# Fitting a minibinder to a basic patch on pullulanase PulA

The target was a Roseobacteraceae protein annotated as type II secretory pathway pullulanase PulA, possibly a single domain of it, and the binder was a 93-residue minibinder.

Target sequence: MILSPGRQYIFVHIPKTGGTSMALALEARAHRDDILIGDTPKARRRRPRAKALAERAQGRIWKHSTLADLDGALTAEEIAGMFCFCLVRNPWDRVVSYYHWLREQAFDHPAVTLAKAHDFAGFLRQGHTQATLRAWPYARYMRDAGGREHGHFLRLEQLDANMAPLVAHLGFRPEVPHENRSDRRTDHAGYYDAETRAIVAEVCAEDIARFGYRFGAQD

Starting design: SPFKAVDLNKGEGEIFDEDGNLLAKGKLEKKTKNSVVIPLDVKSDQKKDFPAREIQIFRNDEGTEAEIDLFDKDGELLYEKVVPAKKVADFFN

Predicted starting complex, target first:
């Protein structure tokens, strides 16, 4: 997450949606009052501000904080007065990225254990995996503690066009590199069979319907 | 851009250009364990050509690296440099 009082925006960093590239682009022009929440080199140097925010907030202040986590540090009215935004991604792409990322982790967590113990299809069949995906639609990250939804959902697949409201708000275009990084996969169809395709269609149904995502689509 | 000698002896100093002309006076305003804020009072005839109005210095928790940032009057980043923390130790003593 980035909280920018000086530019009146909140970037909500949803996991595995390209949010690291967006965070780096915003940090390249970090305002003097920007609160950088995460583990980038710049965020680590500005850690005291993130710690000060965490002392006021009722929720957990970390890289993937929701707007609800800001309760006590910001009011719903203050959040509503800011330009709130996140990146979203095709759920069939995102789940592949999530699986590969989990297999690279060394920390002790049930999701890491399951991703290392199973192939992709086996991982998706796990009740824990399905429960996690079902519990965290993209809109949940953008709700305040009172349940009100805020801001803009920028589709990663259409980022240049979807960035227009952000650019108008900022007065400049963040320089987000076109993704050449190994954690981005555009060929998700080869990972799925009919059953695992249907699992993601069910557990991510809200996000698929809301953003018009289709299996096998690159847009 | 060269930081030519903010001599912050006891939290005050002067900034000069490459020709030795006075650009600004810096005075340490805020100091925490890992951060310093230094407002700049820029000479009126230099304000157009020297837009910096504030220096901030951030030190990581490990005390290994520091970031020196220059901001304009609106808080926009003009310049950033990462240095070994030992180069800025005098600001935190």

The starting design laid three strands and their neighboring loops against a positively charged patch. On a helical stretch of the target, binder Phe58 rested against Arg45, Arg46 and Arg49, and binder Gln56 hydrogen-bonded to Arg49. Acidic binder residues formed salt bridges nearby: Glu67 with Lys42 and Arg45, Asp69 with Arg46, Glu80 with Lys42, and Asp61 with Lys51.

The binder also met the target's loops. Its Phe71 lay against target Arg32, its Asp74 and Gly75 made backbone hydrogen bonds with His31 and Arg32, and its Glu76 paired with Arg7 and Arg29.

All structures and outcomes here were computed rather than measured, with each substitution judged by how a structure predictor scored the interface. Every variant was built on the current lead, the best design up to that point, and compared with it.

## 1. F58I and E80R

With F58I and E80R, the variant came out far behind the starting design in the prediction. It had no reliable docked position, so only the old contacts offered clues. Isoleucine removed the ring that had rested on three target arginines, while arginine put a positive charge where binder Glu80 had paired with target Lys42. Either could have been responsible.

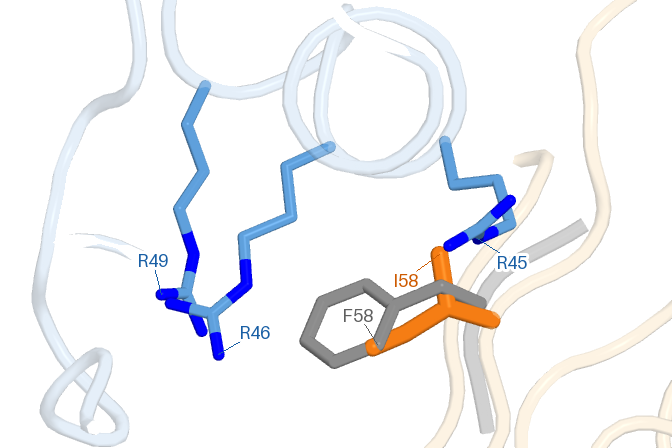
F58I laid onto the earlier design's pose near target Arg45, Arg46 and Arg49, with the old side chain gray, the new one orange and target residues blue. Only one of the repeated predictions is pictured each time, with dashes for its possible hydrogen bonds; the text goes by what most predictions agree on, which may be fewer bonds.

## 2. G75D

G75D was predicted to weaken binding greatly, and the binder could not be placed with confidence. Its Gly75 had made a backbone-to-backbone hydrogen bond with target Arg32. Glycine fits tight spaces and adopts backbone angles that other residues resist, so adding a side chain may have disrupted this close approach, despite aspartate's suitable charge.

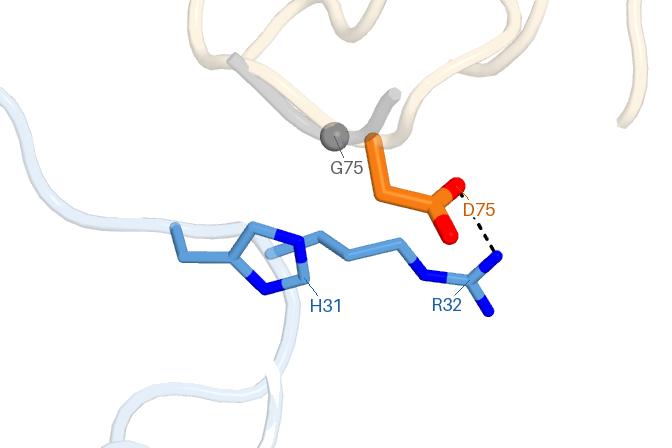
G75D beside target His31 and Arg32.

## 3. E80L

The modelled interaction got much weaker with E80L, leaving no dependable pose. Leucine could not replace the salt bridge between binder Glu80 and target Lys42. Since this substitution came alone, it suggested that the acid mattered, even with binder Glu67 also pairing with that lysine.

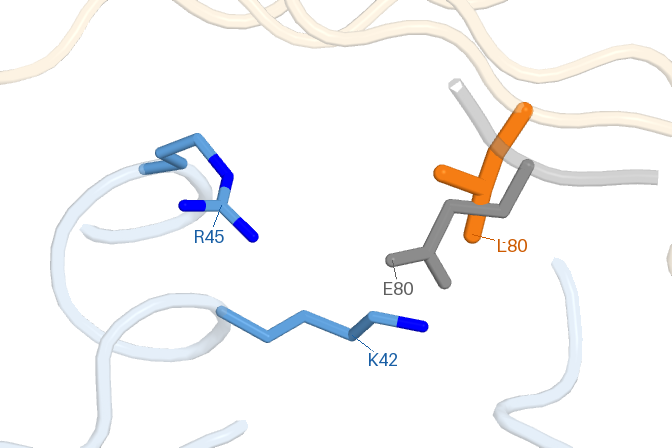
E80L near target Lys42 and Arg45.

## 4. F58E and G75Y

Combining F58E and G75Y gave a variant far inferior by the score, with no trustworthy docking. Glutamate exchanged the binder's aromatic contact with target Arg45, Arg46 and Arg49 for a complementary charge. Tyrosine added a bulky ring at the glycine that had already proved sensitive, so the loss could not be pinned on position 58.

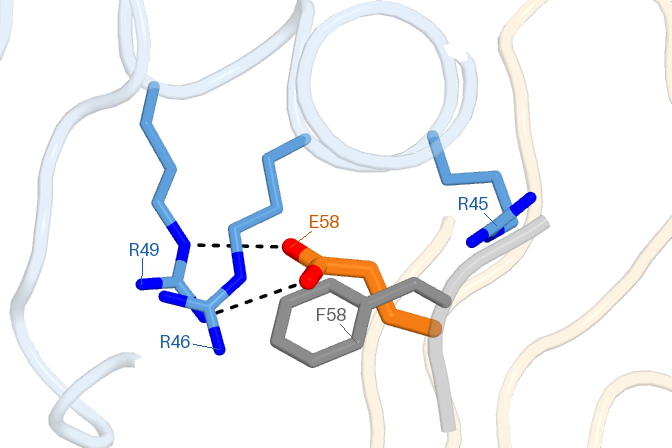
F58E facing target Arg45, Arg46 and Arg49.

## 5. N34K

N34K came out behind in the prediction. Binder Asn34 had only grazed target Pro48, whereas the longer lysine settled against it. Binder Asp61 switched its salt bridge from target Lys51 to Arg47, and binder Glu67 gained packing against Arg45. Extra positive charge near a basic surface may have outweighed the added contact.

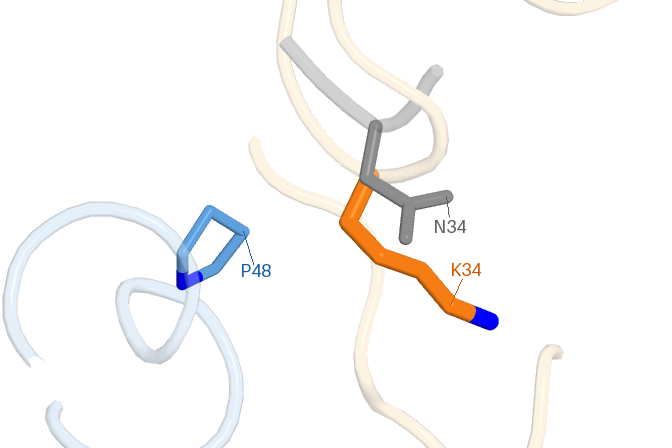
N34K next to target Pro48.

## 6. E62K

E62K was predicted to weaken binding. Binder Glu62 had been at the fringe of the interface, just brushing target Arg44, and lysine put a like charge close to that arginine. Repulsion probably explained the loss, which came despite new bonds from binder Gln56 to the target's Arg32 backbone and from binder Asp61 to target Arg47.

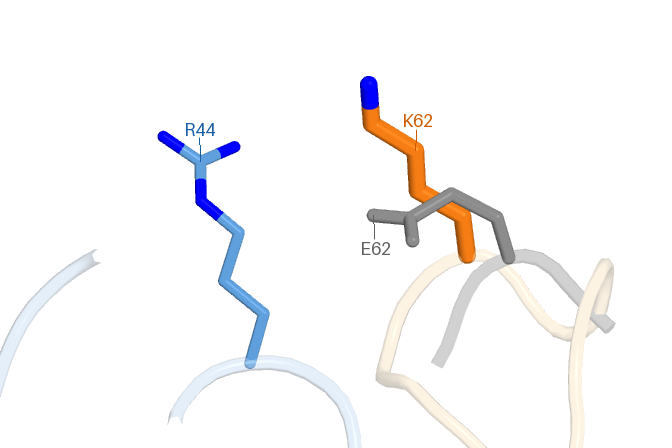
E62K near target Arg44.

## 7. F58W

With F58W, the modelled interaction got stronger, and this variant became the current lead. Tryptophan kept phenylalanine's contacts with target Arg45, Arg46 and Arg49 and also reached Pro48. Its broad, electron-rich ring suits both arginine side chains and proline rings, a plausible source of the gain.

The surrounding contacts shifted too. Binder Gln56 moved its hydrogen bond from target Arg49 to the backbone of Arg32, binder Glu67 added a salt bridge with Arg46, and binder Phe71 gained contact with His31.

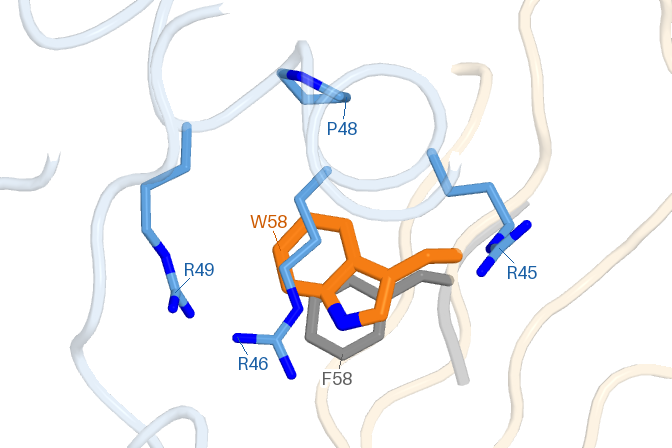
F58W among target Arg45, Arg46, Pro48 and Arg49.

## 8. E54D and G75Y

The variant carrying E54D and G75Y fell far behind the current lead in the prediction, and its placement was uncertain. Binder Glu54 had lain against target Arg32, and aspartate kept the charge with less reach. Tyrosine again replaced the glycine bonded to that arginine's backbone. The earlier G75D result made position 75 the likelier cause, though neither substitution was isolated.

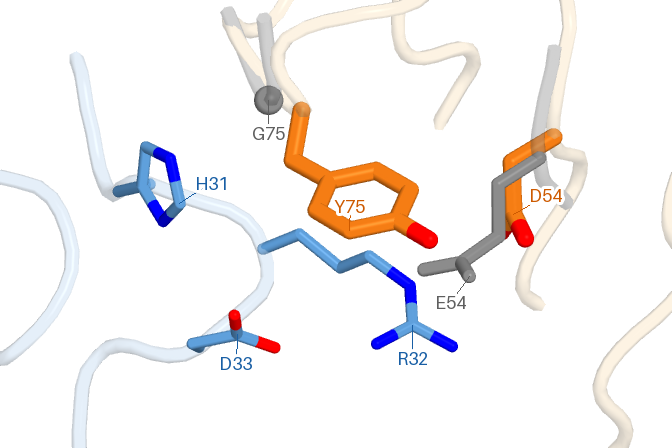
G75Y and E54D near target His31, Arg32 and Asp33.

## 9. T32D and W58E

T32D with W58E was about level with the current lead by the score. Binder Asp32 packed against target Pro48, which threonine had scarcely reached. Binder Glu58 traded the tryptophan's packing for salt bridges with target Arg46 and Arg49.

Binder Gln56 returned from target Arg32 to Arg49, and Glu67 lost its bridge to Arg46, while binder Asp69 picked up Lys42 and Val82 met Arg45. Charge pairing apparently could substitute for an aromatic ring here, at least alongside T32D. The current lead kept Thr32 and Trp58.

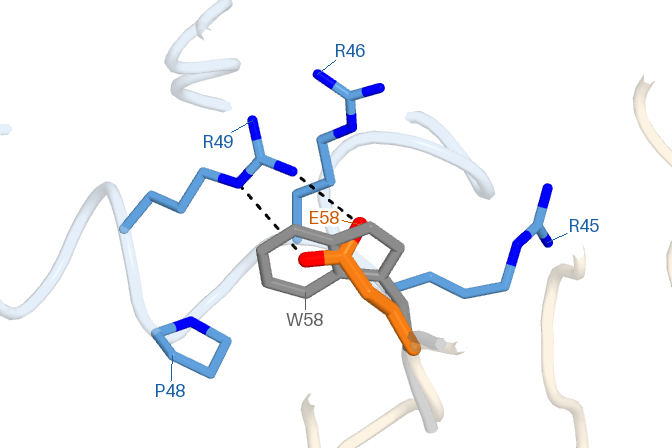
W58E among target Arg45, Arg46, Pro48 and Arg49.

## 10. D74Y

D74Y left predicted binding essentially unchanged and was not carried forward. Tyrosine preserved the backbone hydrogen bond that binder Asp74 had made with target His31, although binder Glu67 lost its bridge to target Arg46. Position 74 seemed to contribute through its main chain, leaving its side chain free to vary.

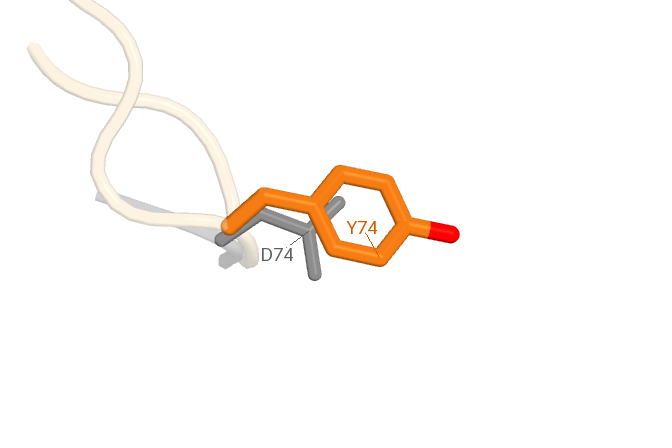
D74Y, with no target residue close enough to be drawn.

## 11. D69W

D69W was far inferior by the score and yielded no convincing bound arrangement. Binder Asp69 had formed a salt bridge with target Arg46. Tryptophan removed that charge and added considerable bulk, either of which may have hurt. A ring that suited the arginines at position 58 did not suit this neighboring strand.

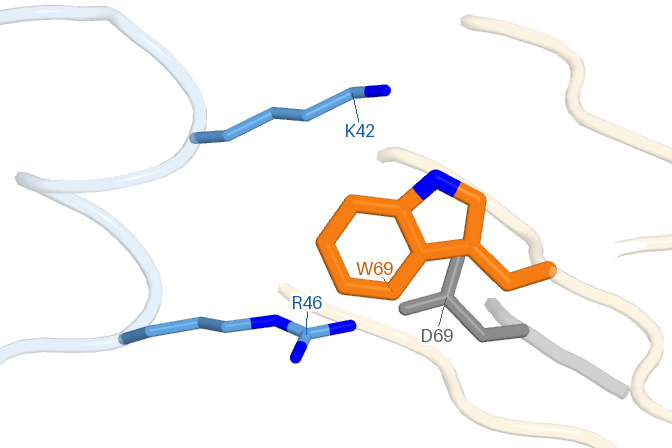
D69W near target Lys42 and Arg46.

## 12. E65L

The modelled interaction got weaker with E65L. Binder Glu65 had made only glancing contact with target Arg45, and leucine made no consistent contact at all. Binder Glu67 gained packing on Arg45 but lost its bridge to Arg46. Even a peripheral acid may have helped by attracting the positive patch.

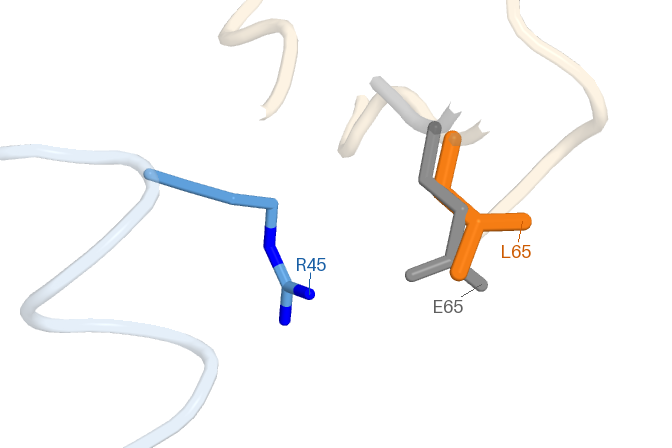
E65L near target Arg45.

## 13. G75E

G75E was predicted to weaken binding sharply, with no reliable pose emerging. Glutamate is longer and more flexible than aspartate, yet it too fared badly in place of the binder glycine bonded to target Arg32. That supported the inference that shape, rather than charge, governed this position.

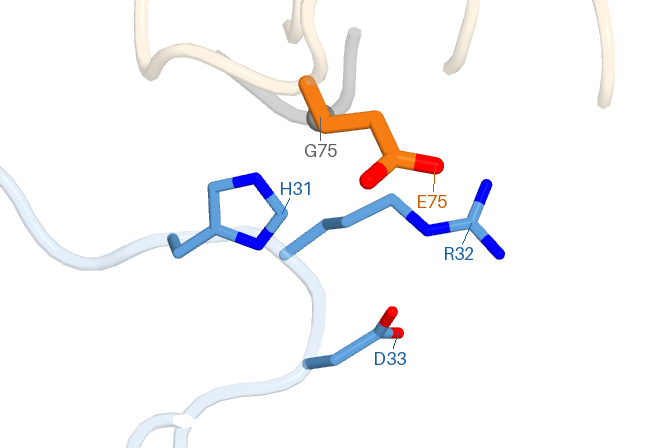
G75E beside target His31, Arg32 and Asp33.

## 14. F71L

F71L came out far behind in the prediction, and the docking became uncertain. Binder Phe71 had rested against target His31 and Arg32. Leucine is also hydrophobic, but it is smaller and lacks a flat aromatic face, which this target loop appeared to need.

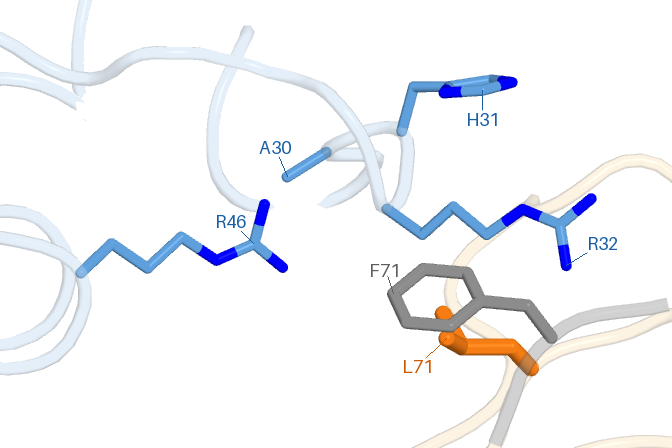
F71L near target Ala30, His31, Arg32 and Arg46.

## 15. N34H and E54L

Together, N34H and E54L were inferior by the score. Binder His34 packed on target Pro48 where asparagine had hardly touched it, and binder Leu54 kept glutamate's contact with target Arg32 without its negative charge. Binder Glu67 gained packing on Arg45, but three binder contacts disappeared: Gln56 with the Arg32 backbone, Trp58 with Pro48, and Glu67 with Arg46. Crowding around the proline or the missing acid could have been the cause.

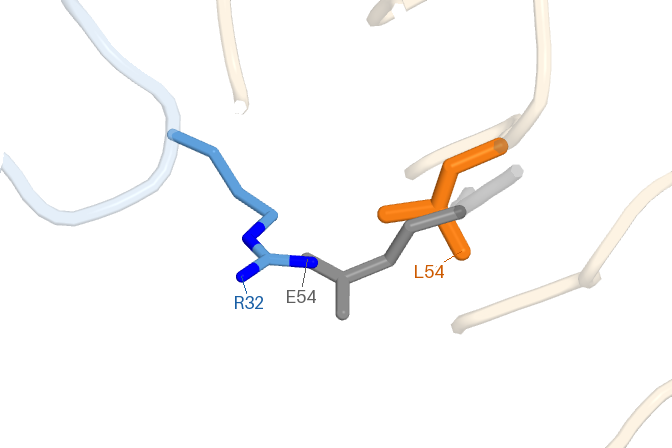
E54L against target Arg32.

## 16. D7K and T32S

D7K with T32S was predicted to strengthen binding, and both were carried into the new current lead. Binder position 7 had no lasting target contact as either aspartate or lysine. Binder Ser32 packed on target Pro48, which threonine had only skimmed, and binder Val82 gained contact with target Arg45. Dropping threonine's methyl group may have allowed a closer fit, but neither substitution was tested alone.

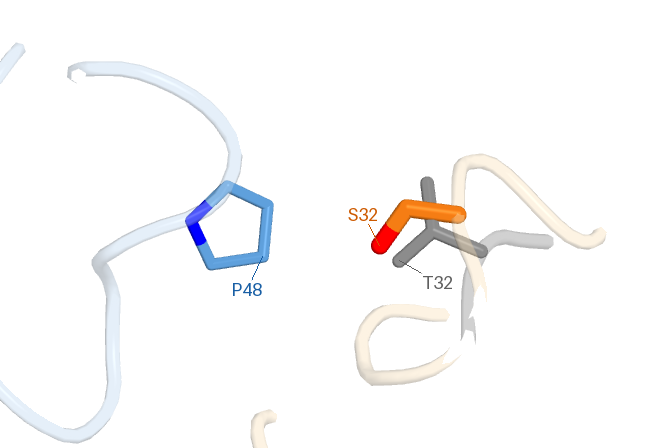
T32S next to target Pro48.

## 17. I15V and D61E

I15V and D61E made little difference to the modelled interaction, and neither was kept. Binder position 15 had no regular target contact before or after, while Glu61 preserved aspartate's salt bridge with target Lys51. Binder Glu67 gained packing on target Arg45 as Asn60 and Val82 lost theirs, and binder Ser35 left Pro48. Either acid seemed adequate at position 61.

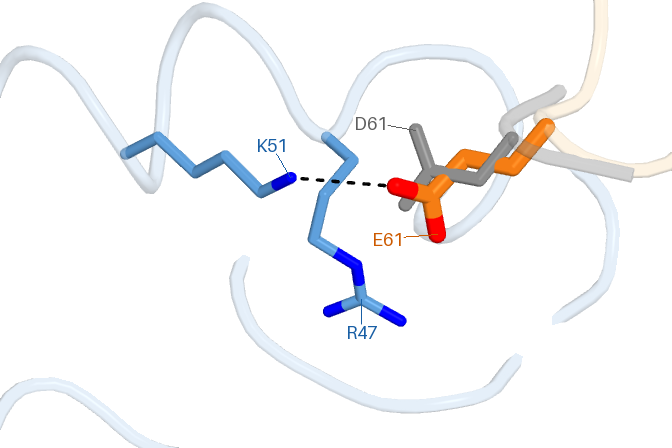
D61E near target Arg47 and Lys51.

## 18. S32R

With S32R, the modelled interaction got far weaker. Binder Ser32 had sat against target Pro48, but arginine found no stable contact. Binder Gln56 also lost its hydrogen bond to the target's Arg32 backbone, and binder Phe71 lost contact with His31. A long, positive side chain probably fitted poorly beside this basic helix, where serine, threonine and aspartate had all been accommodated.

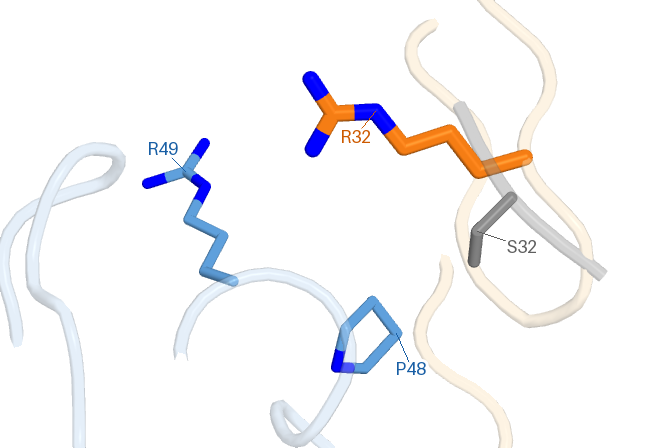
S32R near target Pro48 and Arg49.

## The final design

The best design overall was variant 16, carrying D7K, T32S and F58W. It was far superior to the starting design by the score, with a confidently predicted interface.

Final sequence: SPFKAVKLNKGEGEIFDEDGNLLAKGKLEKKSKNSVVIPLDVKSDQKKDFPAREIQIWRNDEGTEAEIDLFDKDGELLYEKVVPAKKVADFFN

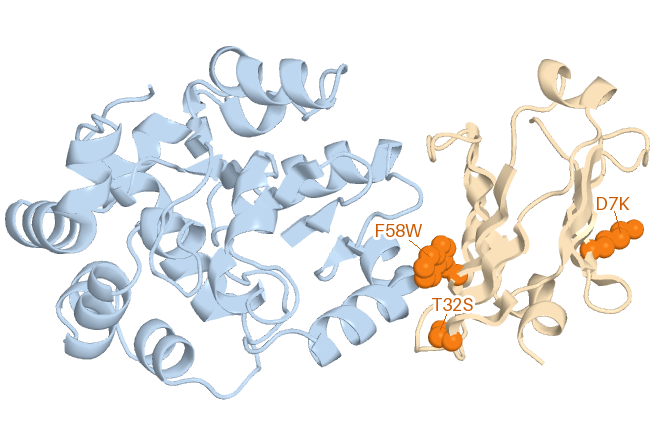
The whole final complex, with the target pale blue, the binder pale orange and the side chains that differ from the start as orange spheres.

## What this target wants from a binder

The predictions favor an acidic face toward the target's basic helical stretch. In the final model, binder Glu80 paired with Lys42, Asp69 with Lys42 and Arg46, Glu65 with Arg45, and Glu67 with all three. At the edges, an acid at binder position 61 met Lys51, and binder Glu76 met Arg7 and Arg29, though Glu76 and Glu67 were never varied.

They also favor two aromatic contacts: binder Trp58 against target Arg45, Arg46, Pro48 and Arg49, and binder Phe71 against His31 and Arg32. Glutamate at 58 held level when paired with T32D. Binder position 75 appears to need glycine for its backbone bond to target Arg32, whereas position 74 tolerated tyrosine. A small side chain suits binder position 32, beside target Pro48.

The changes to avoid, by these predictions, are a side chain at binder position 75, loss of the ring at 71, hydrophobic replacements for the acids at 65, 69 and 80, and positive charge close to the patch at 32, 34 or 62.